Researcher: How does a nanobody hold a surface made mostly of β-strands, where greasy side chains lie among charged ones and backbone groups need hydrogen-bond partners? That is the problem posed by this T9SS type A sorting domain-containing protein from an unclassified Chryseobacterium.

The target sequence is: MYPNPTTADKKVTVLFDVKEKASNKGSVEVYDLTGKKVYAAELTNQTGFYRQDLNLSHLTSGNYMVKITFGGTSETKKLIVK

The starting nanobody is: QVQLQESGGGLVQAGESLRLSCAASGGTLSSYFNGWFRQAPGKEREFVASISPSGNTTYAMDFVKGRFTISRDNSKNTLYLQMNSLKPEDTAVYYCAASKGFFSIVIEDDYDYWGQGTQVTVSS

Predicted structure:
């Protein structure tokens, strides 16, 4: 049986492809299943493609929701921390 | 709904090269983040490389950095993975996948559409 090394790191890479917009701030927020915000960070980058690493080492294993807001648009995706 | 089909896998010797293809239908690859994942025997599926919807930027994990290159031909709606300097530890089933939205989390749970996989075996 092989252990999953990603659970030990609890670091998550997020890739962005934000279409042409005025440079502005964004945010990444992580919520547990009760709706409690358990992580937040500002995304102070220009429009276009870039990479952001999130350090989630303080979170216990479980299901989370990642909400990213950028340029007035937001999307939410499920995240499983192992 | 996007359908993905990998091809180009096979048996090669260490140090050789191989190019995988992933043909898409029912949707346009440039509307998604595209990724390659792999699963070795007895291991969990792991992320290998990704290309953005615009195609302007690619990202690859350190364990393949400099050896594997992801690319896409939009006119053929086909994703590629060029694998050079192959090692026995690269032996795995390789999957292509696509993820919706303006961002992608570099984990398999974020990917919405998956191919069936193609076997790559690297002998020493």
């Amino acid at each position: 049986m092989y252990p999953n090394p990603t659970t030990a790191d609890k670091k998550v890479t997020v890739l962005f492809d934000v279409k042409e917009k005025a440079s502005n701030k964004g945010s990444v927020e992580v919520y547990d299943l009760t709706g409690k915000k358990v992580y937040a960070a500002e995304l102070t980058n220009q429009t276009g493609f870039y990479r952001q690493d999130l350090n989630l080492s303080h979170l216990t294993s479980g299901n989370y929701m990642v909400k990213i807001t950028f340029g007035g648009t937001s999307e939410t995706k499920k995240l499983i921390v192992k | 709904q996007v359908q993905l089909q990998e091809s180009g896998g096979g048996l090669v010797q260490a140090g050789e090269s191989l190019r995988l293809s992933c043909a898409a239908s029912g949707g346009t690859l440039s509307s998604y983040f595209n990724g390659w994942f792999r699963q070795a025997p007895g291991k969990e599926r792991e992320f290998v490389a990704s290309i953005s919807p615009s195609g302007n930027t690619t990202y690859a994990m350190d364990f393949v950095k400099g050896r594997f290159t992801i690319s896409r031909d939009n006119s053929k709606n086909t994703l590629y993975l060029q694998m050079n300097s192959l090692k026995p530890e690269d032996t795995a089933v390789y999957y292509c996948a696509a993820s919706k939205g303006f961002f992608s989390i570099v984990i398999e749970d974020d990917y919405d559409y998956w191919g069936q996989g193609t076997q790559v075996t690297v002998s020493s």

Modeller: Numbering runs sequentially along each chain, with no antibody scheme. Every structure and outcome here comes from computation, and none from an assay.

Researcher: Take F33W. The binder's Phe33, in CDR1, rests against target Leu15, Phe16 and Asp17. How does the mutation look for binding?

Modeller: Very poor; predicted binding deteriorates sharply. The variant has no reliable placement on the target, perhaps because the larger indole cannot fit where the phenyl ring sits. Phe33 stays.

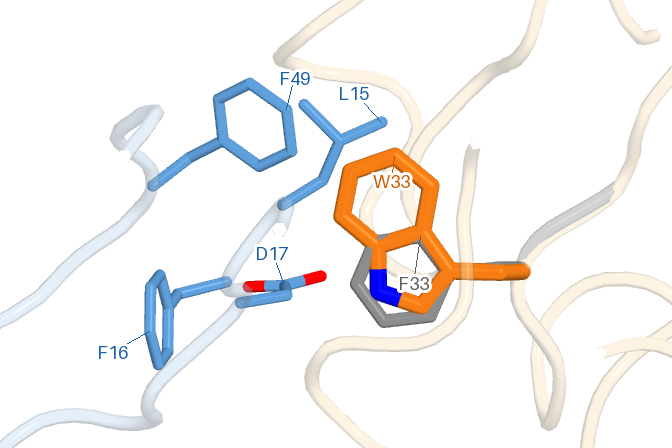
F33W laid onto the earlier design's pose near target Leu15, Phe16 and Asp17, with the old side chain gray, the new one orange and target residues blue. Only one of the repeated predictions is pictured each time, with dashes for its possible hydrogen bonds; only those that persist from model to model count as bonds in the text.

Researcher: Consider T57P/I105L/D109E. In CDR2, Thr57 touches target Phe49; in CDR3, Ile105 meets target Val66 and Asp109 grazes target Ile80. Can this variant out-bind the starting design?

Modeller: Yes, it is predicted to, and all three mutations carry forward. Leu105 reaches target Val14 as well as Val66, and the longer Glu109 settles against Ile80. Pro57 has no consistent contact, but binder Asn56 takes over at Phe49. Binder Thr58 meets target Leu15 as Tyr59 lets go, and framework Glu44 pairs with target Lys82. Fuller hydrophobic packing may help, though no single mutation can take the credit.

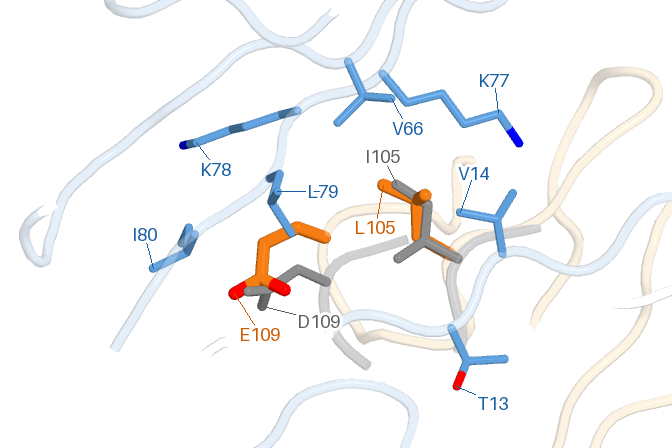
I105L and D109E with target Val14, Val66 and Ile80.

Researcher: F103A/L105A/V106N is all in CDR3. Phe103 lies among target Val14, Phe16, Ile68, Glu75 and Lys77, Leu105 touches Val14 and Val66, and Val106 touches Leu15. Does it strengthen the binder's hold?

Modeller: No, predicted binding gets much weaker, and no dependable complex emerges, so the variant is dropped. Two alanines and a polar amide probably strip away too much hydrophobic surface, though their effects cannot be separated here.

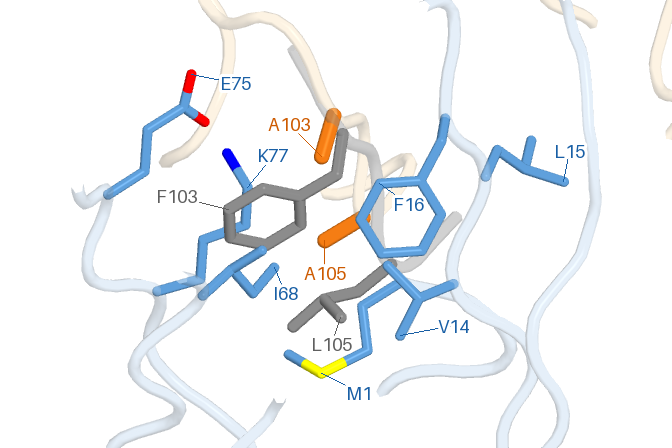
F103A and L105A with target Val14, Phe16, Ile68 and Lys77.

Researcher: Rate T58D/D110S. Thr58, in CDR2, contacts target Leu15, while Asp110, in CDR3, forms a salt bridge with target Lys77.

Modeller: Beneficial, the prediction says, so this becomes the best design so far. Asp58 keeps the Leu15 contact and adds a salt bridge to target Arg51. Ser110 trades its ion pair for a hydrogen bond to Lys77 involving backbone. Binder Leu105 also reaches target Val12, and binder Val106 gains a backbone hydrogen bond with target Thr13. The loop may sit better along that strand, but either mutation could be responsible.

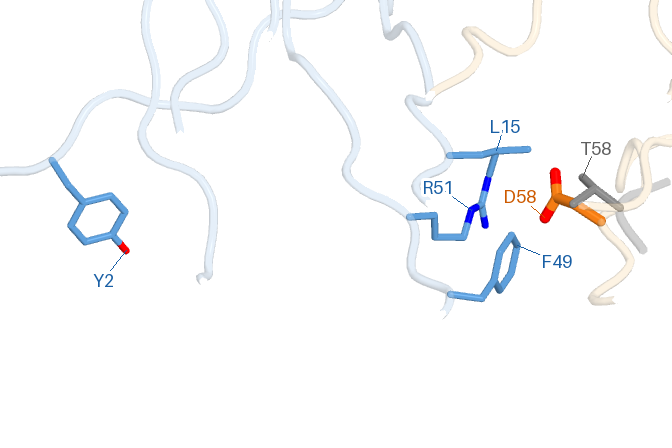
T58D with target Leu15, Phe49 and Arg51.

Researcher: Evaluate F102Y/V106Y/E109G, again in CDR3. Phe102 lies against target Ile68, Phe70 and Glu75 and pairs its backbone with Asp17. Val106 pairs with target Thr13 and touches Leu15, and Glu109 leans on Ile80. Better, worse or equivalent?

Modeller: A far worse binder by prediction, with no credible docking, and it is set aside. The tyrosines could crowd their sites, and glycine removes a contact while loosening the loop. Any of these might be the cause.

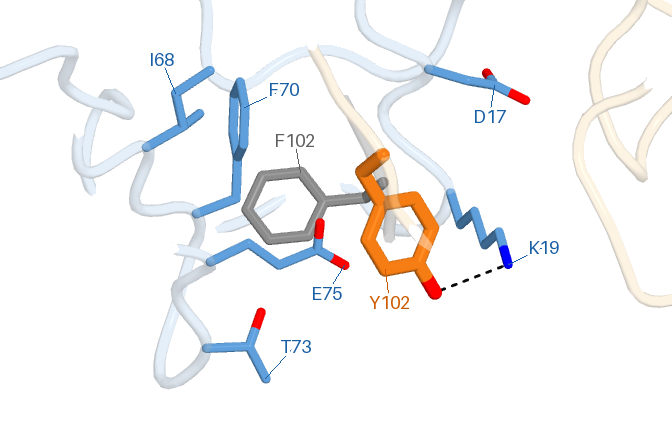
F102Y with target Asp17, Ile68, Phe70 and Glu75.

Researcher: In CDR3, Ser104 pairs its backbone with target Leu15, and Leu105 sits among target Val12, Val14, Val66 and Lys77. After S104V/L105W, how well does the nanobody bind?

Modeller: Less well than before, the model suggests, so this variant is not kept. Val104 adds side-chain contact with Leu15. Trp105 extends to target Leu54 and Leu79 and hydrogen-bonds to the Lys78 backbone. However, binder Ile107 loses target Leu79, and binder Phe102 loses a backbone hydrogen bond to target Glu75. The added bulk may displace neighbours, but this pair alone cannot show which mutation costs more.

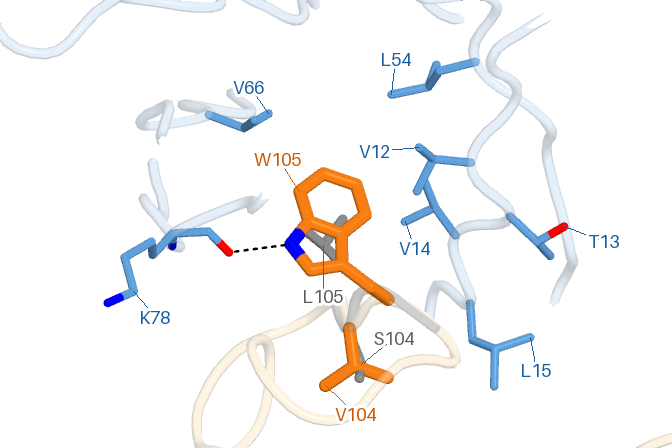
S104V and L105W with target Val12, Val14, Leu15, Leu54, Val66 and Lys78.

Researcher: F102H changes only the binder's ring beside target Ile68, Phe70 and Glu75. How does it look?

Modeller: Very poor: computed binding falls steeply, and the model cannot settle on a complex. Histidine is smaller and more polar, which probably suits Ile68 and Phe70 badly. The variant containing tyrosine also fared badly, consistent with a preference for a nonpolar ring. Phe102 stays.

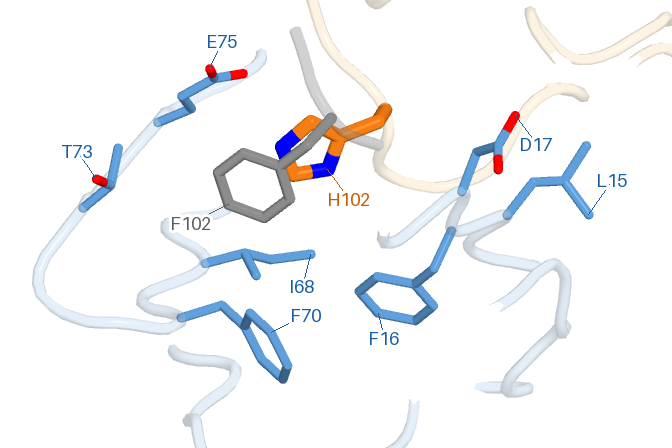
F102H laid onto the earlier design's pose near target Ile68, Phe70 and Glu75.

Researcher: The binder's Asp58 touches target Leu15 and pairs with Arg51. Can D58M out-bind the best design so far?

Modeller: No, the prediction is about a tie, and Asp58 remains. Methionine gives up the salt bridge but lies against target Tyr2, Leu15 and Arg51. Its packing may make up for the lost charge, so the ion pair appears replaceable.

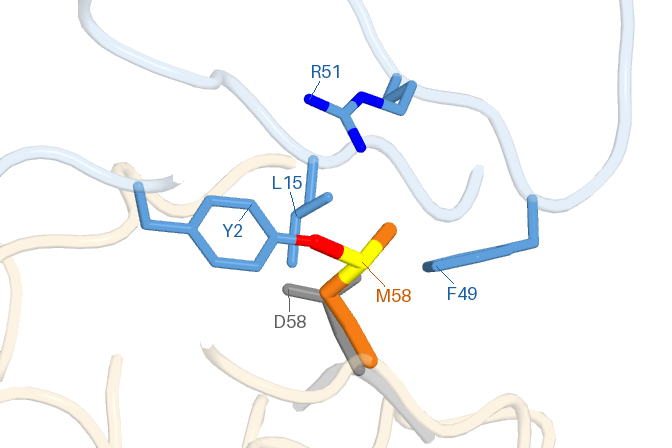
D58M with target Tyr2, Leu15 and Arg51.

Researcher: The binder's Ser110 has that hydrogen bond to target Lys77. Does S110T strengthen the hold?

Modeller: No, modelled binding gets weaker, so serine stays. Thr110 touches Lys77 without the hydrogen bond, and binder Phe102 loses its bond to target Glu75. Branching close to the backbone may nudge the loop out of position.

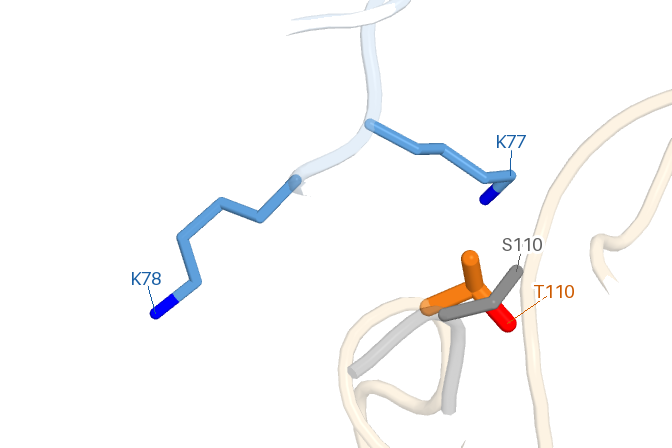
S110T with target Lys77 and Lys78.

Researcher: Rate F33L, which replaces the CDR1 ring resting on target Leu15, Phe16 and Asp17.

Modeller: Very harmful, going by the prediction, and it is discarded. Leu33 loses those partners and touches target Phe49 instead. With tryptophan also doing badly, the site seems to need phenylalanine's particular size and flat shape, beyond mere hydrophobicity.

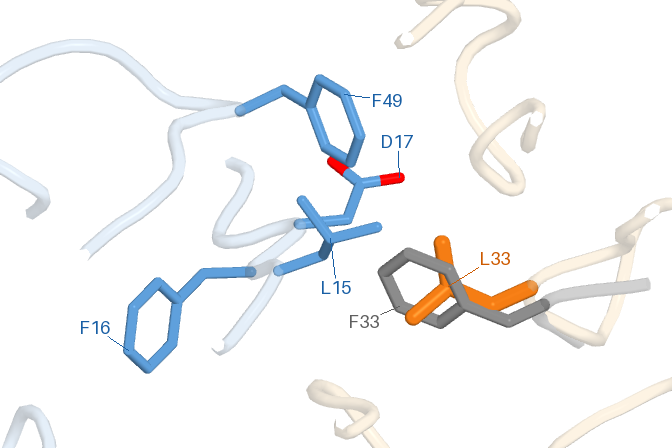
F33L with target Leu15, Phe16, Asp17 and Phe49.

Researcher: Evaluate S110E, at the binder's serine that hydrogen-bonds to target Lys77. Better, worse or equivalent?

Modeller: About equivalent in predicted binding, so Ser110 is retained. Glu110 forms a salt bridge with Lys77, but binder Asp112 loses its own bridge to that lysine. Backbone hydrogen bonds also shuffle, including loss of the one between binder Val106 and target Thr13. Gains and losses plausibly cancel.

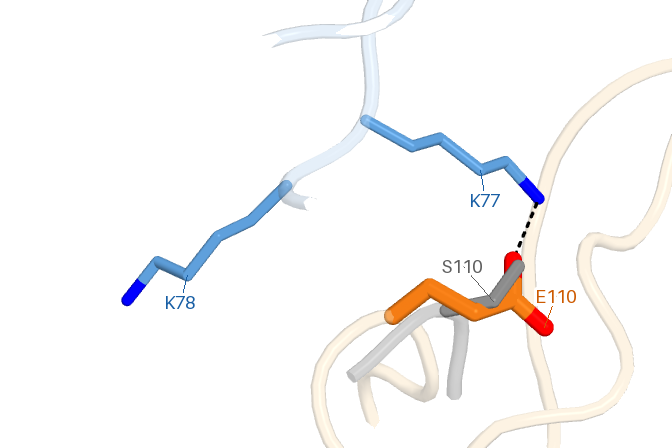
S110E with target Lys77 and Lys78.

Researcher: The binder's Val106 pairs its backbone with target Thr13, and its side chain covers Thr13 and Leu15. After V106N alone, how well does it bind?

Modeller: Probably far less well; the prediction yields no trustworthy arrangement, and valine stays. Valine favors strand geometry and offers a nonpolar surface, whereas asparagine does neither well. Both earlier variants that replaced Val106 also did badly, which fits a need for a compact hydrophobic residue.

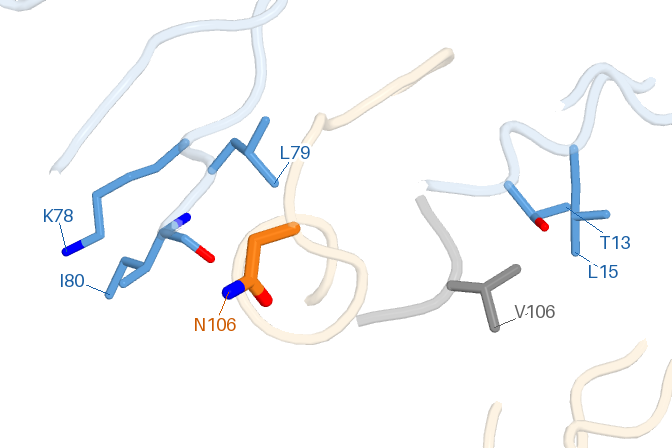
V106N laid onto the earlier design's pose near target Thr13 and Leu15.

Researcher: How does S110Q look, putting a neutral amide in place of the binder's serine bonded to target Lys77?

Modeller: Poor; binding is expected to deteriorate, so it is not adopted. Gln110 touches Lys77 with neither serine's hydrogen bond nor glutamate's salt bridge, suggesting that simple contact is insufficient here. Binder Leu105 also loses target Val66, and a new ion pair between binder Glu109 and target Lys82 apparently does not compensate.

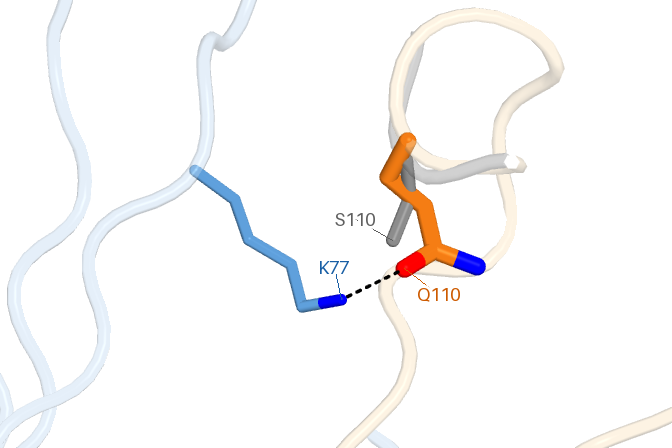
S110Q with target Lys77.

Researcher: The binder's Ser104 meets target Leu15 through backbone pairing. Can S104V alone out-bind the best design so far?

Modeller: Yes, by a large predicted margin, and it carries forward. Val104 keeps the pairing and adds side-chain contact with Leu15, though binder Asp112 loses its salt bridge to target Lys77. A β-branched, hydrophobic residue probably both steadies the strand and covers the leucine. This also points to Trp105 as the liability in S104V/L105W.

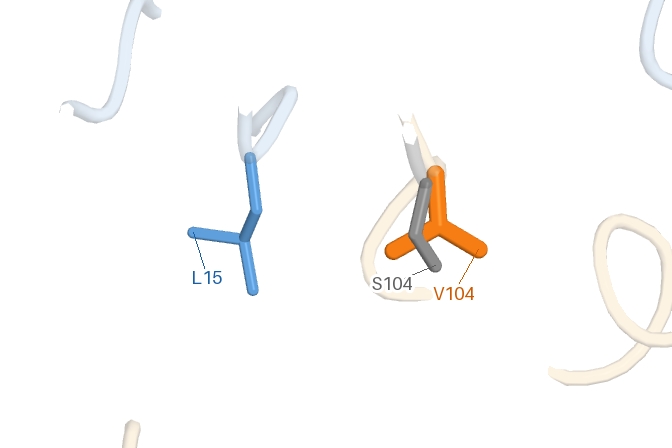
S104V with target Leu15.

Researcher: Take D58T/L105V. The binder's Asp58 contacts target Leu15 and Arg51, and Leu105 contacts target Val12, Val14, Val66 and Lys77. Does this strengthen binding?

Modeller: No, computed binding gets far weaker, and neither mutation is kept. Thr58 retains Leu15 but loses the salt bridge, without methionine's reach. Val105 touches only Val66, probably leaving the hydrophobic patch underfilled. Both losses could contribute.

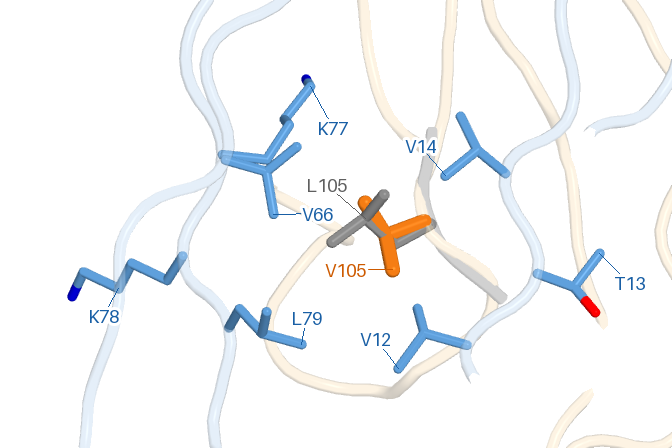
L105V with target Val12, Val14, Val66 and Lys77.

Researcher: Rate F103W. The binder's Phe103 nestles among target Val14, Phe16, Ile68, Glu75, Thr76 and Lys77.

Modeller: Harmful, according to the model, so phenylalanine stays. Trp103 keeps most of those partners and hydrogen-bonds to Glu75, but neighbouring binder Phe102 loses its packing with Ile68 and Glu75. The larger ring seems to gain its bond at that neighbour's expense.

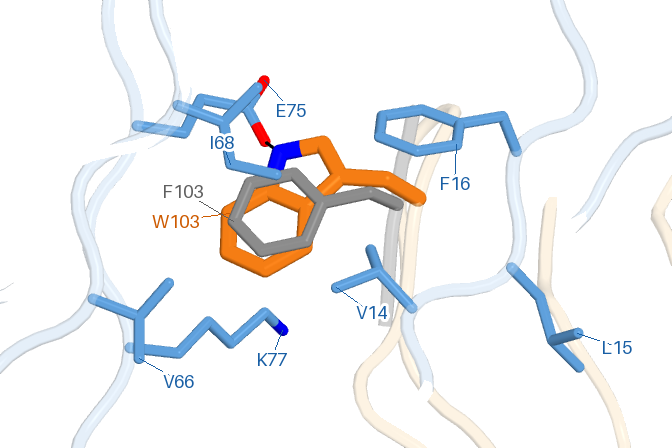
F103W with target Val14, Phe16, Ile68, Glu75 and Lys77.

Researcher: Which design comes out best overall?

Modeller: The one carrying T57P/T58D/S104V/I105L/D109E/D110S, predicted to bind far better than the start, with a confidently modelled interface.

Its sequence is: QVQLQESGGGLVQAGESLRLSCAASGGTLSSYFNGWFRQAPGKEREFVASISPSGNPDYAMDFVKGRFTISRDNSKNTLYLQMNSLKPEDTAVYYCAASKGFFVLVIEESYDYWGQGTQVTVSS

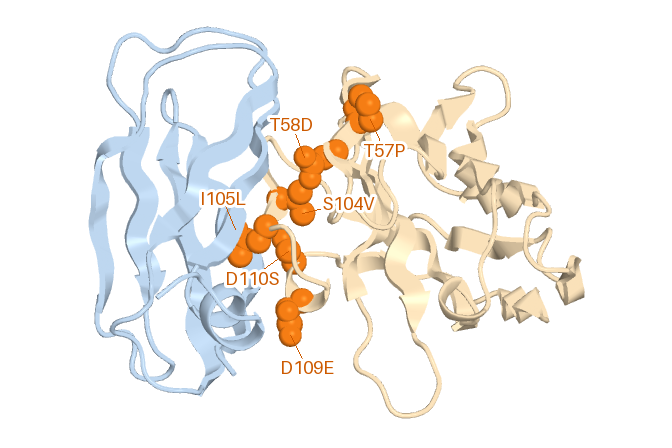
The whole final complex, with the target pale blue, the binder pale orange and side chains that differ from the start as orange spheres.

Researcher: So what does this target want from a binder?

Modeller: The predictions favor a CDR3 that pairs like an extra strand, with binder residues 102, 104 and 106 bonding to the backbone of target Asp17, Leu15 and Thr13. They favor valines at binder 104 and 106 to cover Leu15, phenylalanines at 102 and 103 around target Ile68, and leucine at 105 over target Val12, Val14 and Val66. Binder Phe33 closes onto the same strand, while Ser52 and Ser54 hydrogen-bond to target Asp17, though those serines are untested.

The edges allow more choice: aspartate or methionine at binder 58 beside target Arg51, and serine or glutamate, rather than threonine or glutamine, at 110 beside target Lys77. In the core, the predictions argue against tryptophan at 33, 103 or 105, leucine at 33, polar replacements at 102 or 106, and probably shrinking 103 or 105. An added contact seems to pay only when the surrounding loop still fits.